The target is a bacterial protein of the nuclear transport factor 2 family. The site of interest spans parts of two helices, a strand and the neighbouring loops. Every structure and outcome described here is computed, and none has been measured in an assay.

Target sequence: MKRKQDQTHTKKKMKVIENYKMAIENSDENLLKEVFASQVRVEVPAGPSVDHPASTASYILSQVAKTAPGIRCDLTADAGNNWFFLCFEGELESQKLQAIDQVHLNNDGKIDHIIIYMRPIPVAQKFAEVIMQRLQPAR

The starting design is a 69-residue minibinder: DFVEEVLENAESFAKDIPDNKKAQRILAKLKSYSLDELREKYGNPYGQYFLYEMLLEMIDLYQKEKERQ

This design has no reliable modelled position on the target. Each mutant is made from the best design so far and compared with it.

## Aspartate at 49

Is Y49D favourable or unfavourable for binding? It is predicted to be unfavourable. An aromatic ring in the binder's fourth helix gives way to a short, charged side chain. Neither version docks convincingly, so no contact can explain the decline, and the starting design stays.

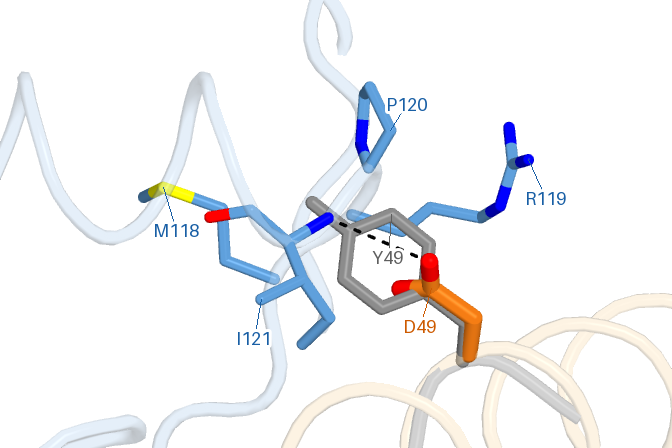
Y49D is overlaid near target Met118, Arg119, Pro120 and Ile121, with the old side chain gray, the new one orange and target residues blue. Throughout, dashed lines are the polar contacts of just the one model drawn; some don't hold up in repeat predictions, and the text doesn't count them.

## Positions 2, 53 and 60

Does F2L+E53I+D60P help, hurt or make no difference? In the prediction it hurts. The first helix loses a ring, and the fourth loses two acidic side chains. Proline tends to disrupt a helix, but with three mutations and no dependable pose, the cause is unknown.

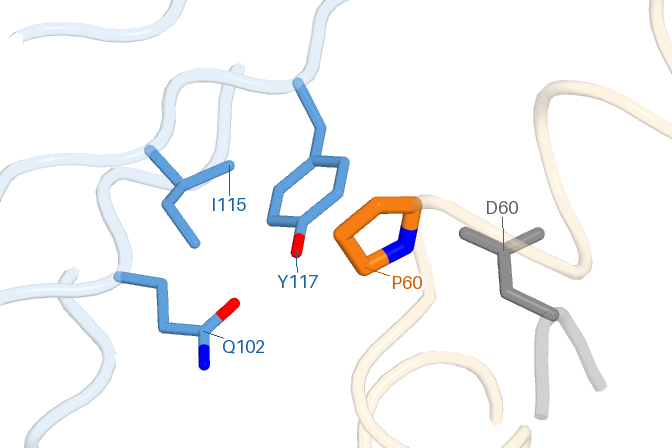
D60P is overlaid near target Gln102, Ile115 and Tyr117.

## Positions 5, 13 and 53

Does E5L+F13W+E53D leave the binder's affinity intact? No, predicted affinity drops. The first helix gains a leucine and a larger ring, while an acid in the fourth is shortened. The mutant finds no settled position, and the effects of its mutations cannot be separated.

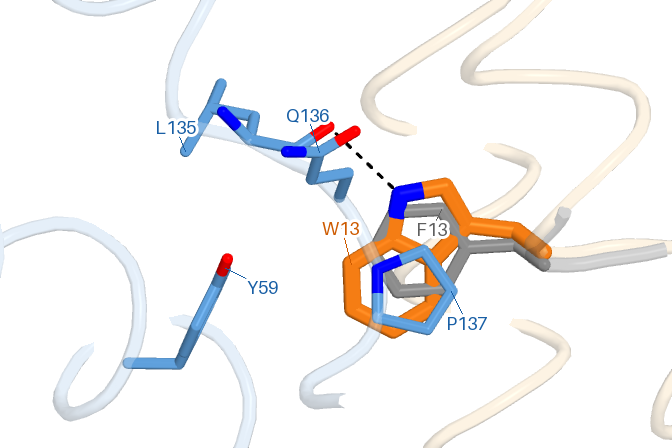
F13W is shown with target Tyr59, Leu135, Gln136 and Pro137.

## Valine at 13

How does F13V alter the way the binder recognises the target? Modelled recognition worsens. Valine offers less nonpolar surface than phenylalanine and is less suited to a helix. Either could matter, though there are no trustworthy contacts to check.

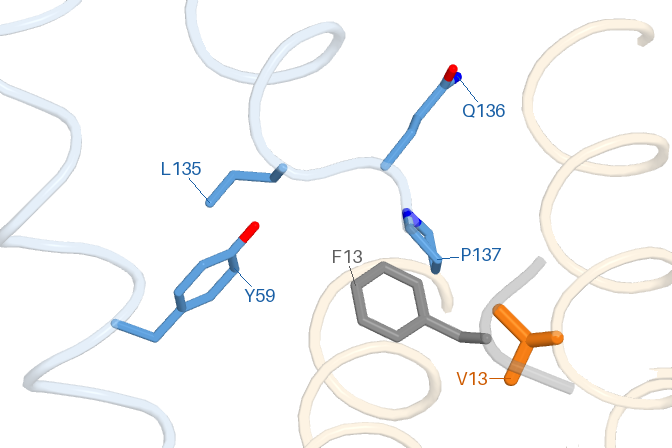
F13V is shown with target Tyr59, Leu135, Gln136 and Pro137.

## Positions 5, 13 and 64

Does E5D+F13I+K64E do anything to binding at all? Yes, it is expected to weaken it. The mutant shortens an acid and removes a ring in the first helix, and reverses a charge in the fourth. Its placement is again too uncertain to offer an explanation, so the starting design remains the best so far.

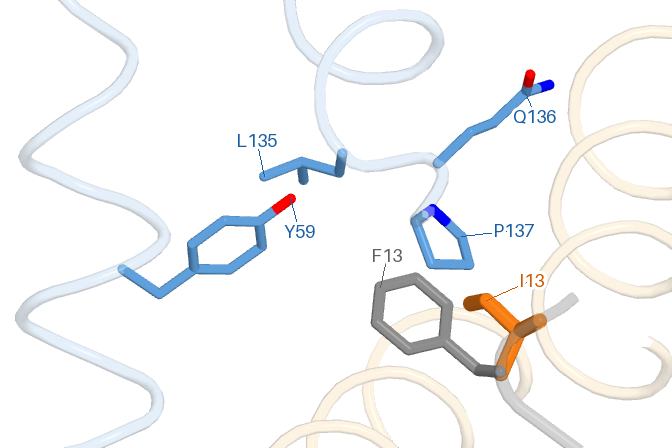
F13I is shown with target Tyr59, Leu135, Gln136 and Pro137.

## Positions 12 and 13

Is S12A+F13W favourable or unfavourable? It is predicted to be strongly favourable, and the binder now takes up a well-defined position. In the first helix, Ala12 rests against target Pro137. Binder Trp13 nestles among target Tyr59, Leu135, Gln136 and Pro137, and hydrogen bonds to the backbone of Leu135.

Tryptophan combines a broad nonpolar face with a ring NH that phenylalanine lacks, and alanine favours a helix. F13W appeared earlier with other partners and produced no such pose, so its context seems to matter. Both mutations are carried forward.

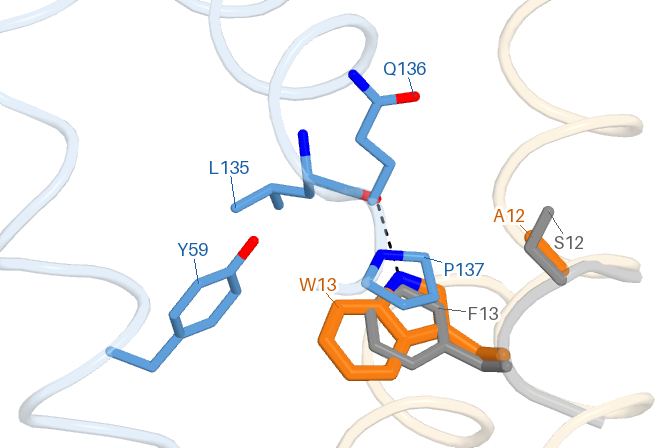
S12A+F13W is shown with target Tyr59, Leu135, Gln136 and Pro137.

## Histidine at 63

Does Q63H help or hurt? It helps predicted binding. Gln63, in the binder's fourth helix, lies against target Ser55 and Thr56. Histidine keeps those contacts, reaches target Tyr59 and forms a hydrogen bond to Thr56. A compact polar ring plausibly suits this mix of hydroxyl groups and aromatic surface. His63 is kept.

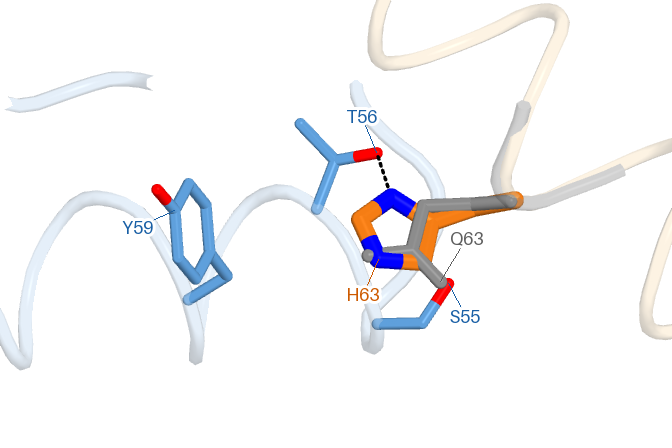
Q63H is shown with target Ser55, Thr56 and Tyr59.

## Positions 13 and 63

Does W13V+H63Q leave affinity intact? No, computed affinity falls sharply, and the binder loses its defined position. H63Q merely restores the glutamine of the S12A+F13W design, which docks well, so valine is the only difference from that design. This singles out binder Trp13 as important. Valine is probably too small to span target Tyr59 and the Leu135 to Pro137 loop, and its side chain cannot hydrogen bond.

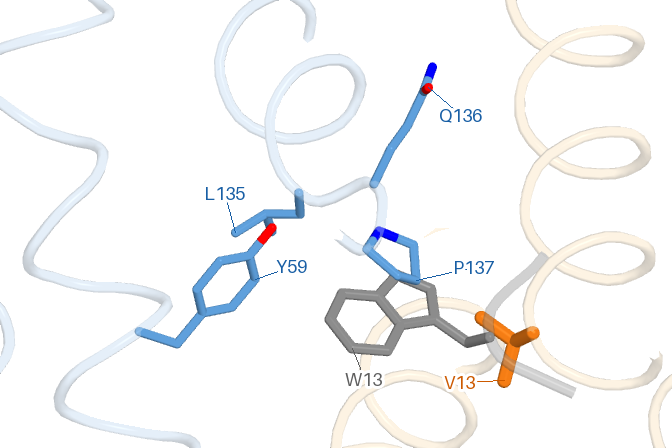
W13V is shown with target Tyr59, Leu135, Gln136 and Pro137.

## Arginine at 59

How does I59R alter recognition of the target? Predicted recognition becomes far worse. Ile59, in the binder's fourth helix, sits against target Thr56, Tyr59 and Leu135, whereas the arginine mutant has no reliable placement. The likely reason is the cost of burying a charge among largely nonpolar neighbours, with no acid among them to balance it.

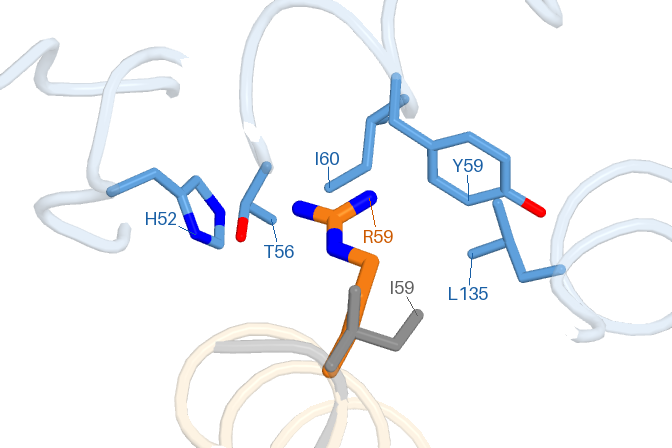
I59R is overlaid near target His52, Thr56, Tyr59, Ile60 and Leu135.

## Methionine at 59

Does I59M do anything to binding? Yes, it strengthens it in the model. Methionine retains the contacts with target Thr56, Tyr59 and Leu135 and extends to target Ile60. Its flexible, unbranched chain seems to reach farther into the pocket while staying nonpolar. Although binder Glu5 loses touch with target Gln133, this mutant becomes the best design so far.

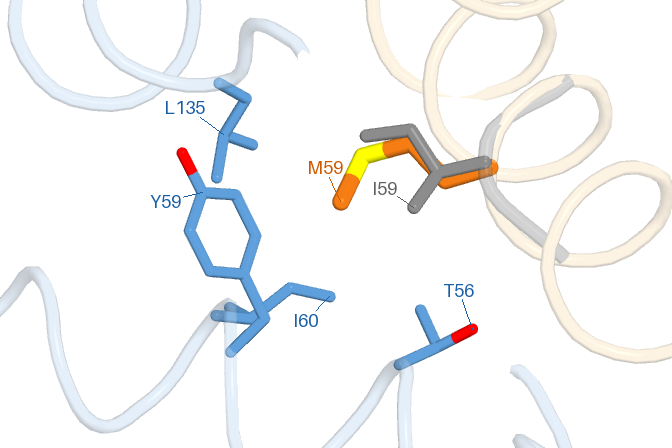
I59M is shown with target Thr56, Tyr59, Ile60 and Leu135.

## Positions 60 and 64

Is D60F+K64N favourable or unfavourable? The prediction is strongly unfavourable. In the binder's fourth helix, Asp60 hydrogen bonds to target His52 and Thr56, and both it and Lys64 lean on target Pro53. The mutant no longer docks convincingly. Phenylalanine cannot make those bonds and may crowd the site, although the shorter Asn64 could share the blame.

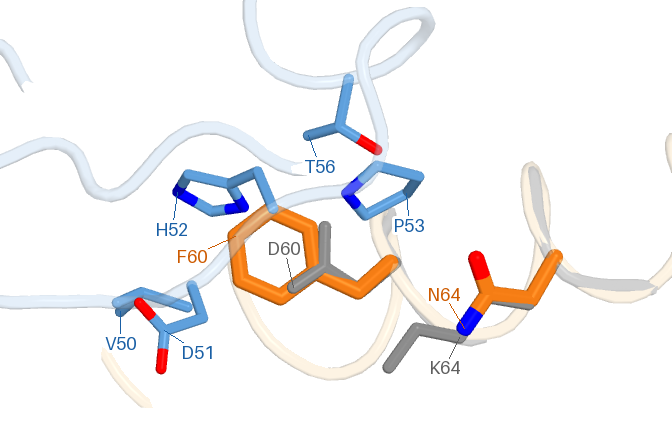
D60F+K64N is overlaid near target Val50, Asp51, His52, Pro53 and Thr56.

## Positions 48, 53 and 56

Does Q48E+E53D+L56I help or hurt? It hurts predicted binding badly. All three lie in the binder's fourth helix. Glu48 loses the hydrogen bond that glutamine makes to target Gln125. Asp53 only grazes target Pro48, where glutamate rests firmly. Ile56 keeps target His52 but gives up leucine's contacts with target Pro48 and Ile60.

Binder Phe2 also leaves target Glu129, Met132 and Gln133. New contacts from binder Asn9 and Tyr49 evidently do not compensate. These seemingly conservative swaps may change reach and shape too much, but none can be blamed individually.

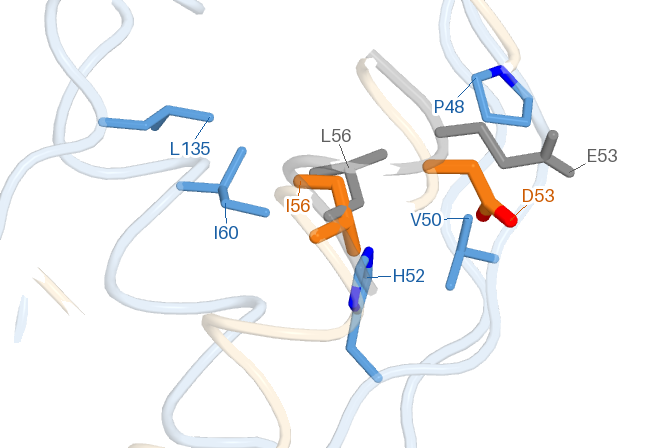
E53D+L56I is shown with target Pro48, Val50, His52, Ile60 and Leu135.

## Position 49 again

Does Y49D leave affinity intact in the current design? No, predicted affinity drops, and this time there are contacts to read. Binder Tyr49 covers target Gly47 and Pro48, which aspartate scarcely reaches. A flat ring probably suits this exposed loop better than a short acid. Binder Tyr52 and Leu56 also lose touch with target Val44 and Ile60, respectively, while binder Glu5 and Asn9 gain contacts. Tyr49 stays.

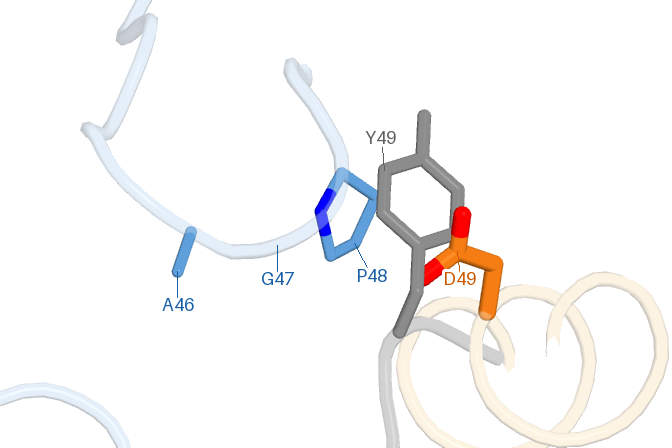
Y49D is shown with target Ala46, Gly47 and Pro48.

## Positions 2, 48 and 67

How does F2H+Q48R+E67D alter recognition? Modelled recognition improves. In the binder's first helix, His2 keeps phenylalanine's contacts with target Glu129 and Gln133, gives up Met132 and adds a hydrogen bond to Gln133. In the fourth, Arg48 trades glutamine's bond to target Gln125 for a salt bridge with Glu129. Asp67 hydrogen bonds to target Ser55, which glutamate only brushes.

Elsewhere, binder Glu5 regains target Gln133 and binder Asn9 bonds to the backbone of target Leu135, while binder Tyr52 and Leu56 shed some contacts. Better polar pairing at the edges of the site may explain the gain, but the credit belongs to the set. All three are carried forward.

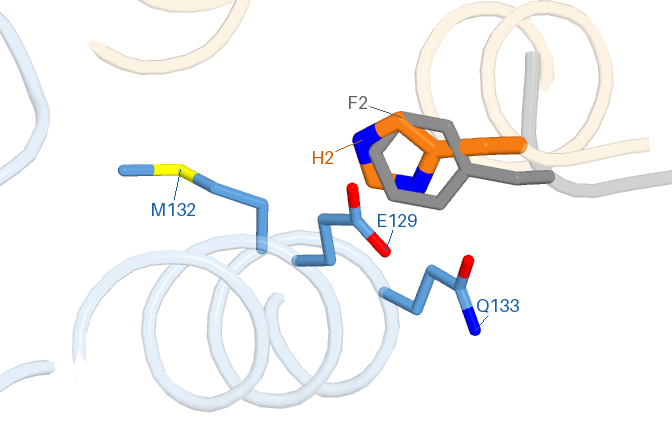
F2H is shown with target Glu129, Met132 and Gln133.

## Positions 63 and 64

Does H63L+K64V do anything to binding? Yes, it is predicted to weaken it greatly. Binder Leu63 touches target Ser55, Thr56 and Tyr59 but cannot make histidine's hydrogen bond to Thr56. Binder Val64 still meets target Pro53, as lysine does. Farther away, binder Asn9 and Leu55 slip off target Gln136 and Leu135, respectively. The lost bond and valine's poor fit to a helix may both contribute.

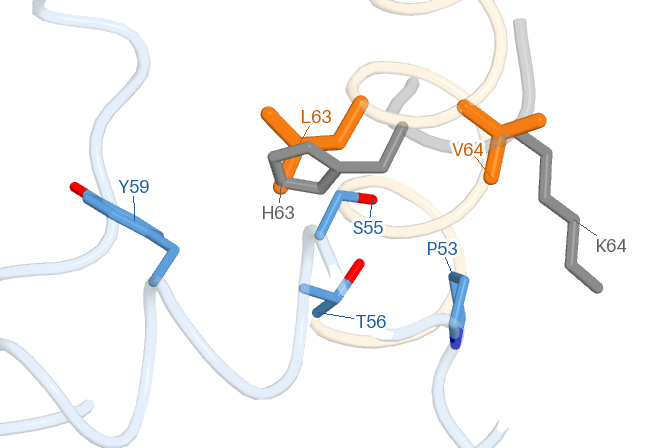
H63L+K64V is shown with target Pro53, Ser55, Thr56 and Tyr59.

## Positions 53 and 59

Is E53K+M59H favourable or unfavourable? It is computed to be very unfavourable, leaving no dependable pose. The binder reverses a charge beside target Pro48 and puts a rigid polar ring where methionine meets target Thr56, Tyr59, Ile60 and Leu135. Together with the arginine result, this suggests that the pocket prefers nonpolar side chains, though E53K may contribute too.

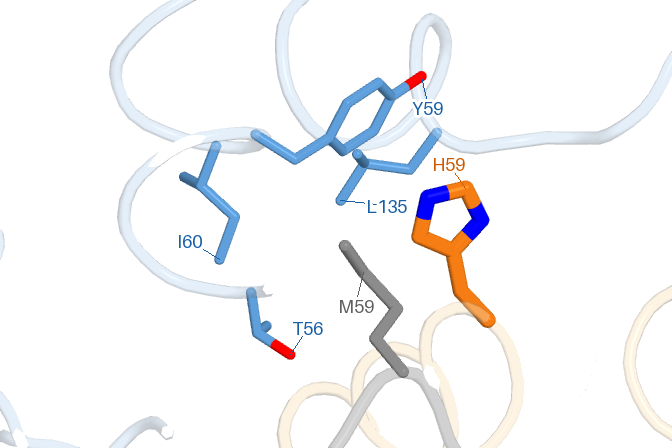
M59H is shown with target Thr56, Tyr59, Ile60 and Leu135.

## Positions 5, 13 and 52

Does E5G+W13H+Y52K help or hurt? It hurts predicted binding severely. Binder Gly5 loses glutamate's hydrogen bond to target Gln133 and may loosen the first helix. Binder His13 still touches target Gln136 and Pro137 but loses Tyr59 and Leu135, including the backbone bond. Binder Lys52 keeps tyrosine's contacts with target Pro48 and Met132 and adds a bond to the backbone of target Ala46.

Binder Asn9 and His63 also lose hydrogen bonds, despite some new packing by His63 and Tyr62. The result fits a need for a large ring at 13, without isolating that position.

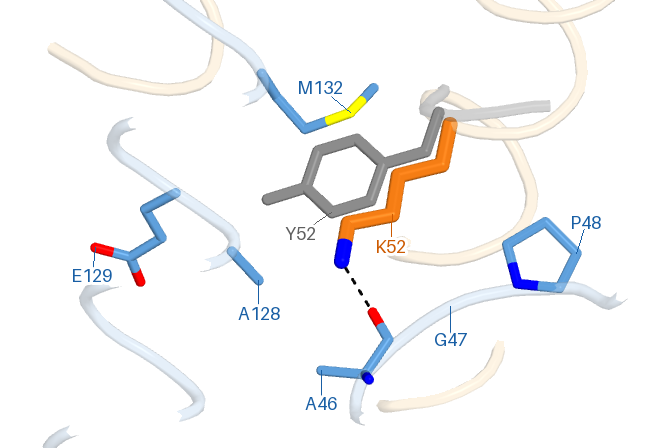
Y52K is shown with target Ala46, Gly47, Pro48, Ala128, Glu129 and Met132.

## Positions 55, 56 and 60

Does L55N+L56M+D60Y leave affinity intact? No, expected affinity falls steeply, and the binder has no settled position. Binder Leu55 normally lies against target Met132 and Leu135, and binder Leu56 against target Pro48, His52 and Met132. Asparagine brings a polar group into this greasy centre, methionine changes its shape, and tyrosine replaces the hydrogen-bonding Asp60 with a bulky ring. Any of these could be responsible.

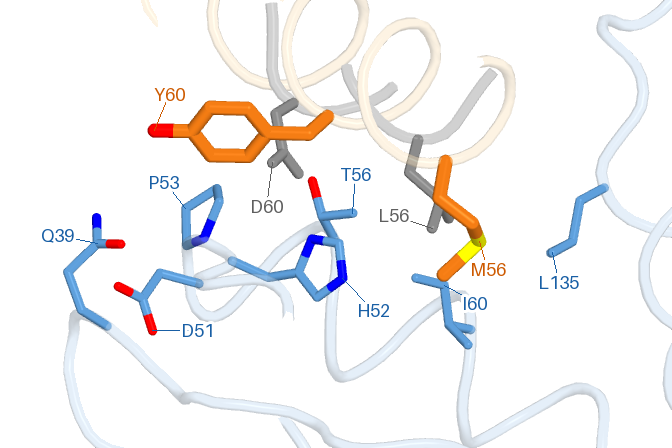
L56M+D60Y is overlaid near target Gln39, Asp51, His52, Pro53, Thr56, Ile60 and Leu135.

## Proline at 67

How does D67P alter recognition? Predicted recognition becomes much worse. Binder Asp67 hydrogen bonds to target Ser55, whereas proline makes no lasting contact. A new salt bridge between binder Arg68 and target Glu29 does not rescue the mutant. Losing the bond and distorting the end of the fourth helix are both plausible causes, and Asp67 stays.

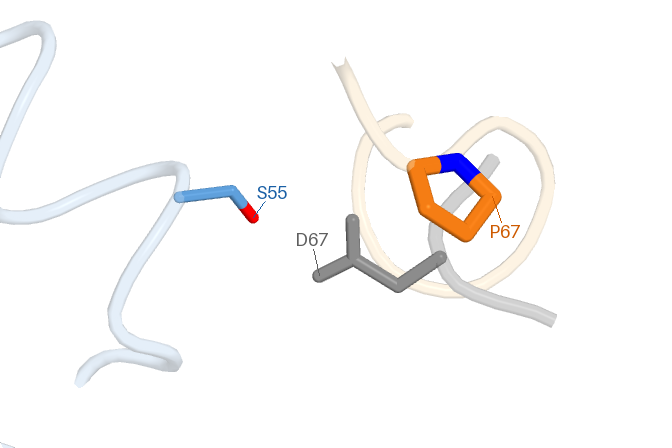
D67P is shown with target Ser55.

## What the predictions favour

The best design overall carries F2H+S12A+F13W+Q48R+I59M+Q63H+E67D. It has a well-defined modelled interface and is predicted to bind far better than the starting design.

Final sequence: DHVEEVLENAEAWAKDIPDNKKAQRILAKLKSYSLDELREKYGNPYGRYFLYEMLLEMMDLYHKEKDRQ

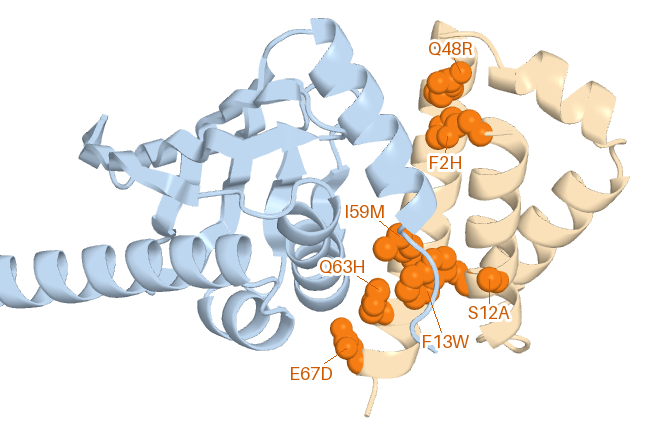
The final complex is shown with the target pale blue, the binder pale orange and the side chains that differ from the start as orange spheres.

The predictions favour a nonpolar centre built from the binder's first and fourth helices. The clearest preferences are tryptophan at 13, spanning target Tyr59 and the Leu135 to Pro137 loop, and methionine at 59, reaching target Ile60. Binder Val6, Tyr52, Leu55 and Leu56 gather around target Met132, and Ala12 meets target Pro137. At 49, tyrosine is preferred to aspartate over target Gly47 and Pro48.

Around that centre, the models favour polar side chains with specific partners. Binder His63 bonds to target Thr56, binder Asp60 to target His52 and Thr56, and binder Asp67 to target Ser55. At the other edge, binder His2 and Glu5 bond to target Gln133, binder Asn9 to the nearby target backbone, and binder Arg48 pairs with target Glu129. Several of these positions change only in combination and Asn9 is never varied, so their individual worth is less certain.

The predictions argue against a small side chain at 13, a charge at 59, a short acid at 49 and proline at 67. With less certainty, they also discourage bulky rings at 60, leucine at 63, and polar or reshaped replacements for the leucines at 55 and 56.